Engineer: The target is a bacterial quercetin dioxygenase-like cupin family protein.

Target sequence: MPDVATALANVPDHEIEQTSWGRLVWMVSGRLGNSTTMTVGRCYIEPGQHNPRHYHPNCDEVLHVLRGTIEHSFDDDSVRMSAGDTISIPQGVFHNARNVGPDTAVFVISFSSADRQVVGED

Starting minibinder: GYTEADIAALKARIKELWAQQRGLQRQKEAIHQQIEALKRAGPTGENQRRIAELKAQLAAINAVDMVVDQELERVFAELKQAKRELQ

Backbone model:
């Protein structure tokens, strides 16, 4: 394991992916050099916005809501989630999150691969 | 009462609505990229006017997307009810 200075996952939000719906902040991944087995990020979705539906061909995902309220699709179903709720999304399941609240929705996303892959829905 | 055909129709409607949202998302992403390029080009009066026009287009697309979201919510609620009644 690296030393504590390189292990601390709140060292910079330097991997910010800006999108039309919000942003993704990557904190742990193979590319960052601080894990060989996991990816962890924080996702921000603006009010009335949603990320595209997609699945991960190479990993499971765990999503934990920190703030706000989302409607989370899961294949041909969906579930309402708010702060404190967690969902486990198996590899291959189509999913996305829609912010149904008035404030930015914020959640932690973690993946069972250091090299998360994404396949979009057509 | 609901039938299996009703469930299939509700699922097909959901897929249709998601496809519509994918199209809207592509439009929003394209507008976002244009706005970001204008911001990088600098804060000239012309660039700011064009950004405002693009933001207005984005707001119109967001309004359509909100209507689709409301219909998705209604259709999902009906699908869940239909599944409960048919079981």
């Amino acid at each position: 394991m690296p030393d504590v200075a390189t292990a601390l996952a709140n060292v910079p939000d330097h991997e910010i992916e800006q999108t039309s719906w919000g942003r993704l902040v990557w904190m742990v991944s193979g590319r960052l050099g601080n894990s060989t087995t996991m990816t962890v990020g924080r996702c921000y979705i603006e009010p009335g916005q949603h990320n595209p539906r997609h699945y991960h061909p190479n990993c499971d995902e765990v999503l934990h809501v920190l703030r706000g309220t989302i409607e989370h699709s899961f294949d041909d179903d969906s579930v309402r989630m708010s702060a404190g709720d967690t969902i486990s999304i198996p590899q291959g399941v189509f999913h996305n999150a829609r912010n149904v609240g008035p404030d930015t929705a914020v959640f932690v996303i973690s993946f069972s691969s250091a090299d998360r892959q994404v396949v979009g829905e057509d | 009462g609901y039938t299996e055909a009703d469930i299939a129709a509700l699922k097909a409607r959901i897929k249709e609505l998601w496809a519509q949202q994918r199209g809207l998302q592509r439009q929003k992403e394209a507008i976002h990229q244009q706005i970001e390029a204008l911001k990088r080009a600098g804060p000239t009066g012309e660039n700011q006017r064009r950004i405002a026009e693009l933001k207005a287009q984005l707001a119109a697309i967001n309004a359509v997307d909100m209507v689709v979201d409301q219909e998705l919510e209604r259709v999902f609620a009906e699908l869940k009810q239909a599944k409960r009644e048919l079981q």

Analyst: Every structure and outcome here is a computed prediction, and none has been confirmed by experiment.

Engineer: What does His32Asn/Lys80Leu do to the binder?

Analyst: It is predicted to bind far worse, so the starting design remains the parent sequence. His32 rests against the target's Thr19 and Ser20, while Lys80 hydrogen-bonds to the backbone of target Ser78. The variant has no reliable placement on the target. Losing either contact could matter, and the pair doesn't reveal which.

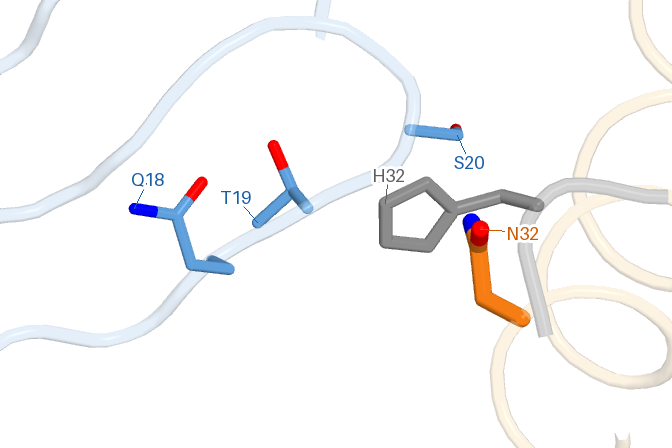
His32Asn is shown near target Gln18, Thr19 and Ser20, with the old side chain in gray, the new one in orange and target residues in blue. The close-ups each come from a single predicted structure, whose polar contacts are dashed; only those that persist from model to model count as bonds in the text.

Engineer: How about Asp69Glu/Glu73Phe, on the second helix?

Analyst: Predicted binding is much worse, and the pair is dropped. In the parent sequence, Asp69 forms a salt bridge with target Arg98, and Glu73 forms one with target Arg80. The substitutions lengthen one acid and replace the other with a bulky ring. No dependable complex emerges, and I can't separate their effects.

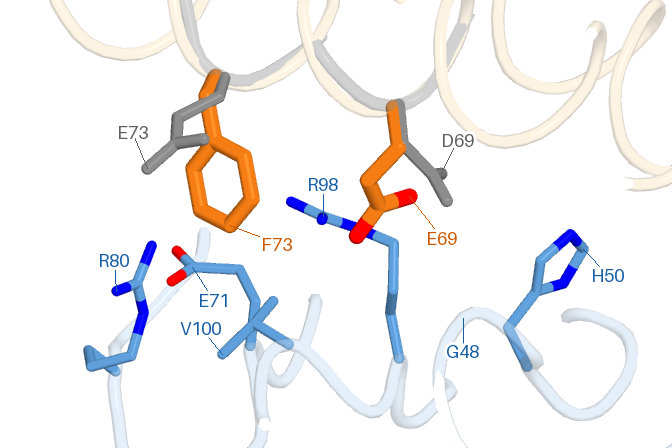
Asp69Glu/Glu73Phe is shown with target His50, Glu71, Arg80, Arg98 and Val100.

Engineer: And Glu29Met on its own, in the first helix?

Analyst: That is also predicted to bind far worse, and Glu29 stays. It hydrogen-bonds to both the side chain and the backbone of Ser20, in a target loop. Methionine has similar reach but is a poor hydrogen-bond partner, which may be why the variant finds no convincing position.

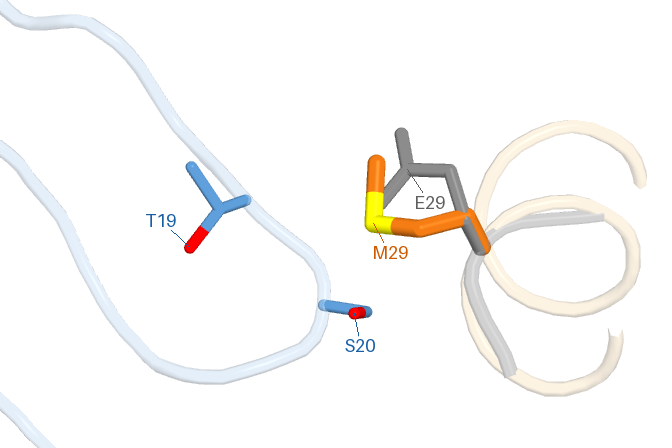
Glu29Met is shown beside target Thr19 and Ser20.

Engineer: What happens with Asp69Phe?

Analyst: The variant is predicted to bind better and becomes the parent sequence. Phenylalanine gives up the salt bridge to target Arg98 but lies against Glu71, Arg98 and Val100 of the target. A flat ring plausibly suits the valine and the hydrocarbon stems of those charged side chains. Binder Asp65 now supplies a salt bridge to Arg98, and binder Gln25 switches its hydrogen bond from target Ser20 to the backbone of target His50.

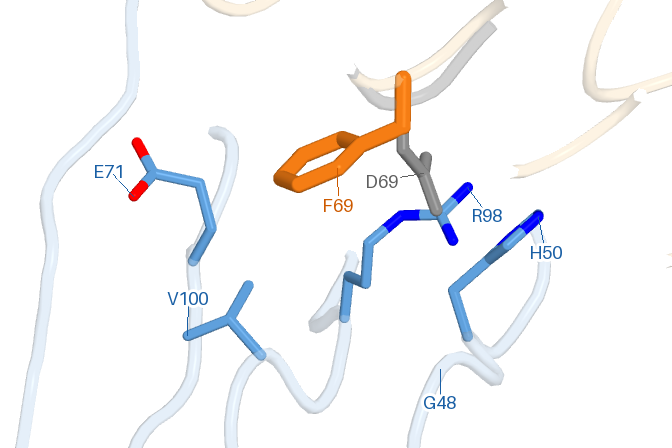
Asp69Phe is shown with target His50, Glu71, Arg98 and Val100.

Engineer: What about Phe76Met, further along that helix?

Analyst: Predicted binding improves, so Met76 is carried forward. The phenylalanine lies against the target's Asp77 and Ser78, whereas methionine lies against its Asp76 and Asp77. Binder Leu79 also comes to rest on target Asp76, and binder Lys83 forms a salt bridge with it. My inference is that a flexible nonpolar chain lets this end of the helix settle closer to the acidic loop.

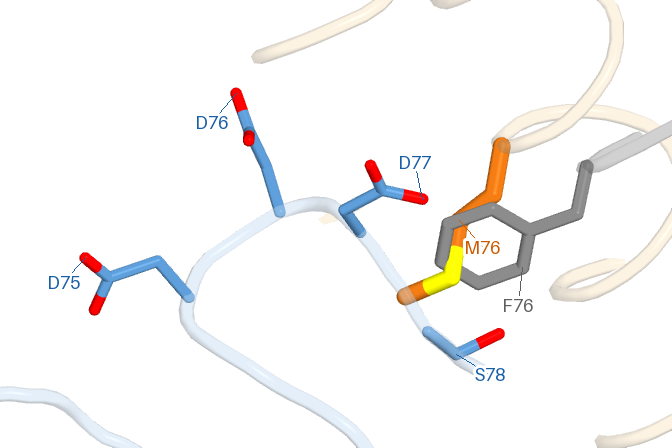
Phe76Met is shown with target Asp75, Asp76, Asp77 and Ser78.

Engineer: How does Leu58Lys/Glu73Met fare?

Analyst: It is expected to bind better, and both substitutions join the parent sequence. Leu58 has no consistent target contact, while lysine hydrogen-bonds to the backbone of target Ser20. Glu73 pairs with target Arg80 but also sits near the like charge of target Glu71. Methionine gives up the salt bridge, removes that likely repulsion and nestles against Glu71. Binder Trp18 gains contact with target Glu121 too. Either substitution could account for the improvement.

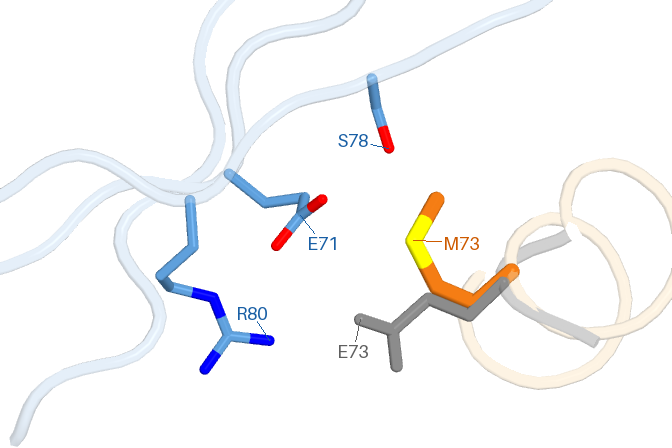
Glu73Met is shown with target Glu71, Ser78 and Arg80.

Engineer: What does Glu29Gln do?

Analyst: It is predicted to bind worse, so the glutamate stays. Glu29 hydrogen-bonds to target Ser20 and presses against it, and glutamine still hydrogen-bonds there, to both side chain and backbone. The local contacts therefore don't explain the decline. Elsewhere, binder Trp18 loses target Asn96, and binder Gln21 loses its hydrogen bond to target His50. Taken with the methionine result, this suggests that the charge at 29 may matter.

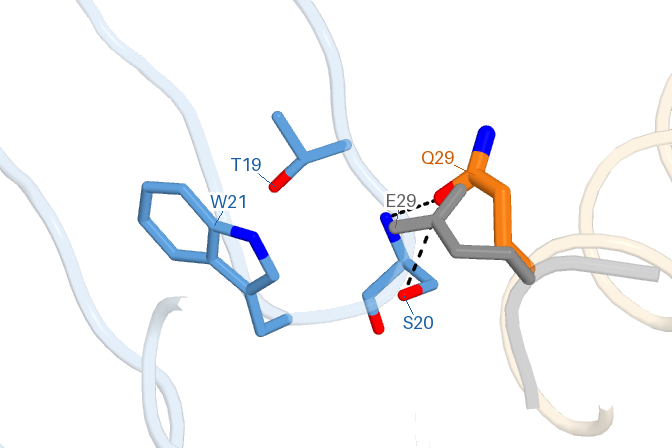
Glu29Gln is shown beside target Thr19, Ser20 and Trp21.

Engineer: And Lys11Leu, near the start of the first helix?

Analyst: Far worse binding is predicted, and Lys11 is retained. It forms a salt bridge with target Asp76 in the starting design, but only grazes that residue in the current parent sequence. With leucine, the binder's placement becomes uncertain. A positive charge near the acidic loop may help, though so faint a contact doesn't explain so large an effect.

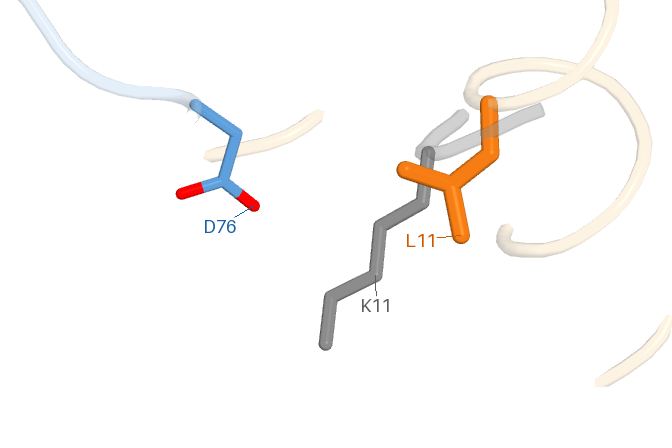
Lys11Leu is shown near target Asp76.

Engineer: What comes of Gln21His/Gln25Glu?

Analyst: The pair is predicted to bind much worse and is set aside. Binder Gln21 hydrogen-bonds to target His50 and Arg98, and Gln25 to the side chain and backbone of His50. Glutamate can't donate a hydrogen bond as glutamine can, and histidine has a different shape and reach. Either might disturb this network, but without a trustworthy complex the new contacts are unknown.

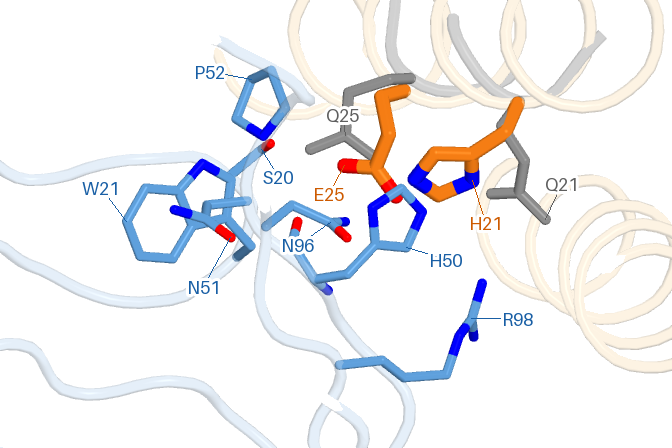
Gln21His/Gln25Glu is shown with target Ser20, His50, Pro52 and Arg98.

Engineer: How does Phe69Leu compare with the parent sequence?

Analyst: Its predicted binding is far worse, so phenylalanine stays. The ring spans target Glu71, Arg98 and Val100, while the leucine variant has no well-defined binding position. Leucine is also nonpolar, but smaller and branched, so I infer that this patch favors a broad, flat surface over hydrophobicity alone.

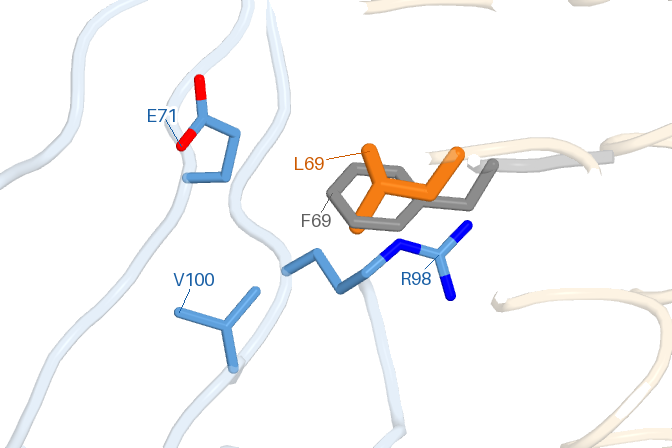
Phe69Leu is shown with target Glu71, Arg98 and Val100.

Engineer: And Glu29Gln/Phe69Gly together?

Analyst: This variant is predicted to bind far worse, and neither substitution is kept. Gln29 again hydrogen-bonds to target Ser20. Glycine leaves only a glancing contact with target Arg98 where the ring covered a whole patch, and it tends to destabilize helices. Binder Trp18 also loses target Ser73, Asn96 and Glu121. Since Glu29Gln alone gives a smaller decline, removing the ring probably adds to the damage.

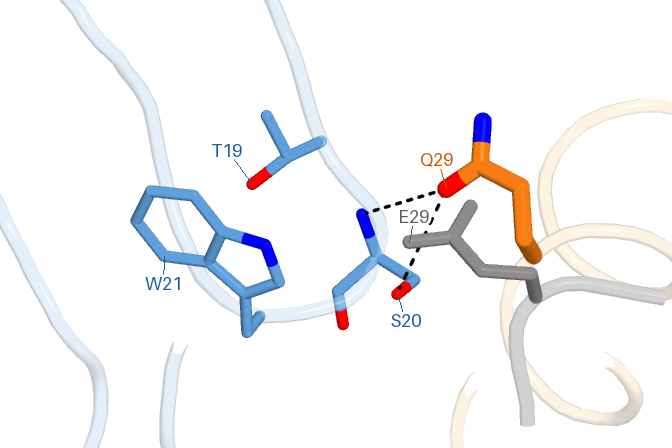
The Glu29Gln substitution of this pair is shown beside target Thr19, Ser20 and Trp21.

Engineer: What about Trp18Arg?

Analyst: Predicted binding falls sharply, and the parent sequence is unchanged. The binder's tryptophan lies against target Arg53, Ser73, Asn96 and Glu121. The arginine variant can't be placed with confidence. It would replace that wide ring with a positive charge beside Arg53, a likely mismatch in both shape and charge.

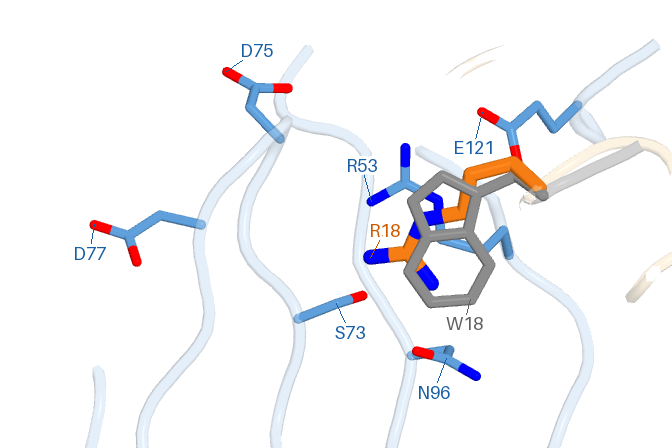
Trp18Arg is shown with target Arg53, Ser73, Asn96 and Glu121.

Engineer: What if the substitutions are Trp18Arg/Lys83Glu?

Analyst: That is likewise predicted to bind far worse and isn't carried forward. Here the new contacts can be read. Of the tryptophan's partners, Arg18 keeps only target Arg53, with their positive charges close together. Glu83 loses the lysine's salt bridge to target Asp76 and has no stable partner, and binder Leu79 leaves Asp76 as well. Trp18Arg is already very costly alone, so the share due to Lys83Glu is unclear.

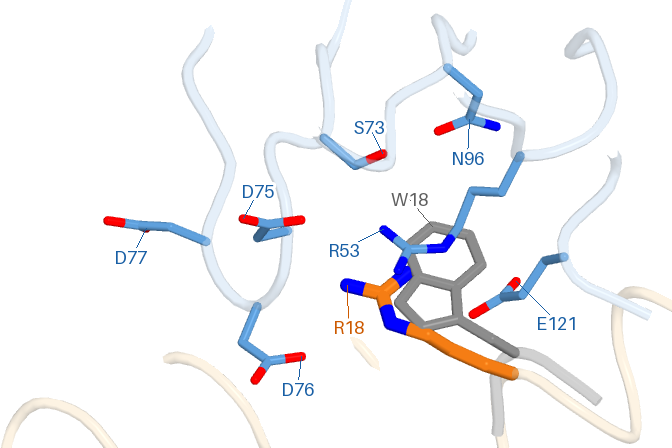
The Trp18Arg substitution of this pair is shown with target Arg53, Ser73, Asp76, Asn96 and Glu121.

Engineer: How does Trp18Gln/Gln25Tyr do?

Analyst: Worse binding is predicted, so the parent sequence stands. Gln18 touches only target Arg53. Tyr25 trades the glutamine's hydrogen bonds to target His50 for one to target Trp21, and lies against the target's Trp21, His50 and Pro52. Binder Lys28 meanwhile loses its hydrogen bond to target Gln49. The smaller footprint at 18 is a plausible cause, but the tyrosine's own effect isn't isolated.

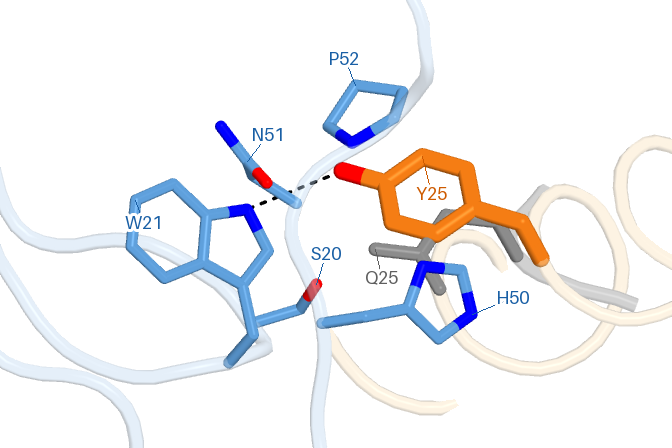
Gln25Tyr is shown with target Ser20, Trp21, His50 and Pro52.

Engineer: What is the effect of Met73His?

Analyst: It is predicted to bind worse, and Met73 stays. Both side chains rest against target Glu71, and histidine even adds a hydrogen bond to it, so the contacts don't account for the result. Perhaps a rigid polar ring fits less comfortably than a flexible nonpolar chain. An extra hydrogen bond doesn't guarantee a better interface.

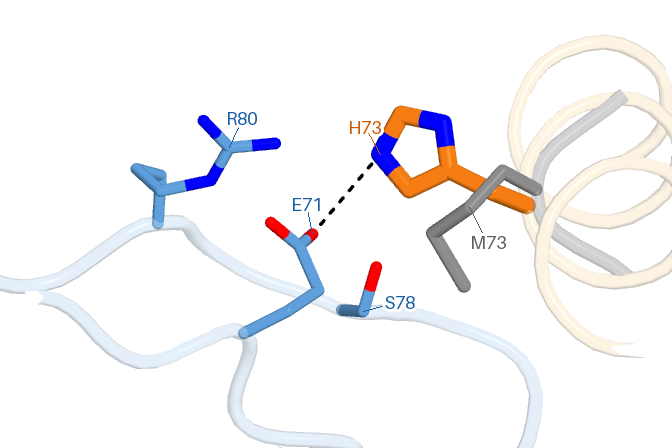
Met73His is shown with target Glu71, Ser78 and Arg80.

Engineer: And Ile14Leu?

Analyst: Predicted binding is about the same, so the parent sequence keeps isoleucine. Ile14 only brushes target Asp76, while leucine makes fuller contact. However, binder Trp18 loses target Asn96, and binder Gln21 rests on target His50 without its hydrogen bond to it. The gains and losses may simply cancel.

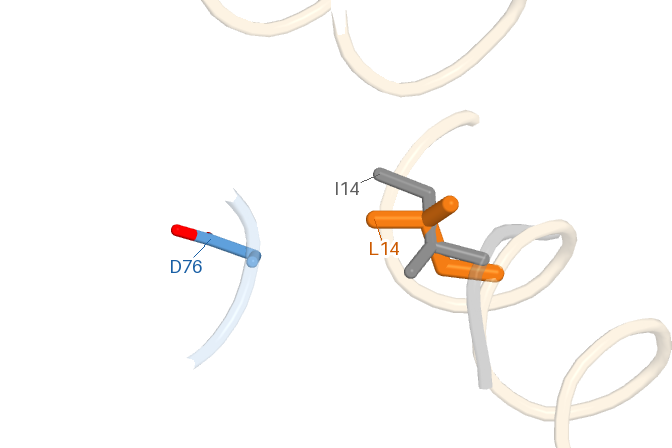
Ile14Leu is shown near target Asp76.

Engineer: What does Met76Asn do?

Analyst: The prediction is for worse binding, so methionine is retained. It sits against target Asp76 and Asp77, whereas the shorter, polar asparagine only skims those two and Ser78. Binder Trp18 also loses target Glu121. Together with the phenylalanine comparison, this suggests that the position needs both reach and flexibility.

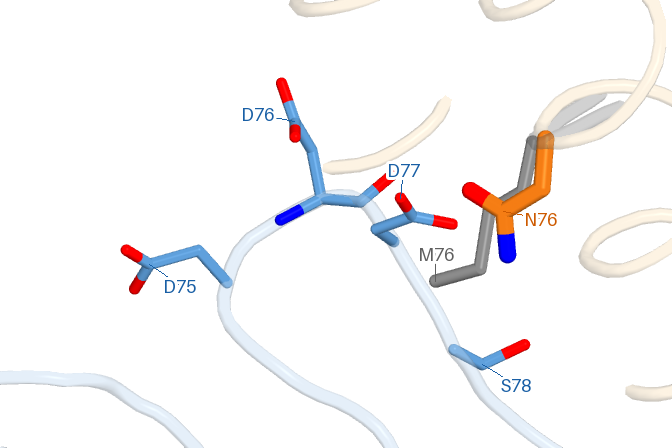
Met76Asn is shown with target Asp75, Asp76, Asp77 and Ser78.

Engineer: How about Ile14Leu/Gln21Met?

Analyst: It is predicted to bind better, and both substitutions enter the parent sequence. Leu14 again makes fuller contact with target Asp76. Binder Met21 gives up the glutamine's hydrogen bonds to target His50 and Arg98 and lies against His50 instead. Because Ile14Leu alone changes little, the gain probably comes from Met21, at least alongside Leu14. Methionine may suit the histidine ring, with no polar amide to strip of water.

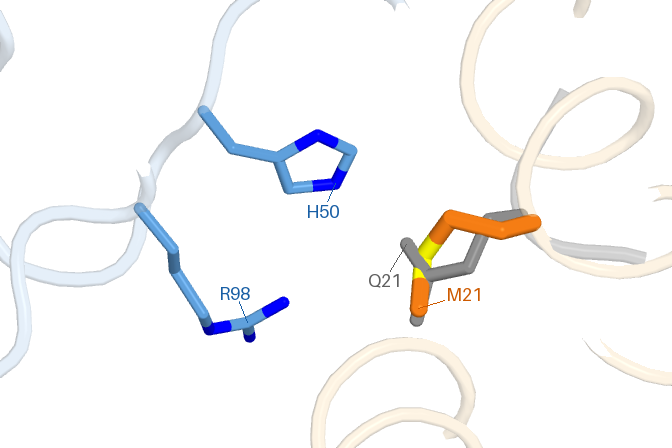
Gln21Met is shown with target His50 and Arg98.

Engineer: Which design is best overall?

Analyst: That one, carrying Ile14Leu/Gln21Met/Leu58Lys/Asp69Phe/Glu73Met/Phe76Met. It is predicted to bind far better than the starting design, with a confidently modelled interface.

Final sequence: GYTEADIAALKARLKELWAQMRGLQRQKEAIHQQIEALKRAGPTGENQRRIAELKAQKAAINAVDMVVFQELMRVMAELKQAKRELQ

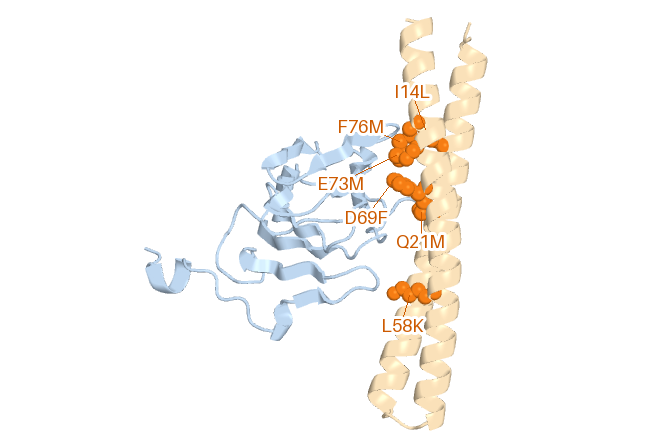
The whole final complex is shown with the target in pale blue, the binder in pale orange and the side chains that differ from the start as orange spheres.

Engineer: What does this target want from a binder?

Analyst: The predictions favor nonpolar side chains of the right shape, even on this largely polar surface. Two aromatic residues appear to anchor the binder: Trp18 against target Arg53 and Ser73, and Phe69 across target Glu71, Arg98 and Val100. Flexible methionines are favored at binder 76, against target Asp77, and at 73, against target Glu71, and probably at 21, against target His50.

Polar contacts surround these. Binder Glu29 and Lys58 hydrogen-bond to target Ser20, with binder His32 resting alongside. Binder Lys28 and Asn62 reach target Gln49, while binder Gln25 and Asp65 hold target His50, and Asp65 also pairs with target Arg98. Of these binder residues, only Glu29 is varied alone, and it does best as an acid. Binder Lys11 is also worth keeping, although its contacts don't show why.

The predictions argue against a positive charge at binder 18, leucine or glycine at 69, a neutral replacement at 29, histidine at 73 and a short polar side chain at 76. They also caution against preserving every salt bridge or hydrogen bond, since several favored variants trade one for nonpolar contact.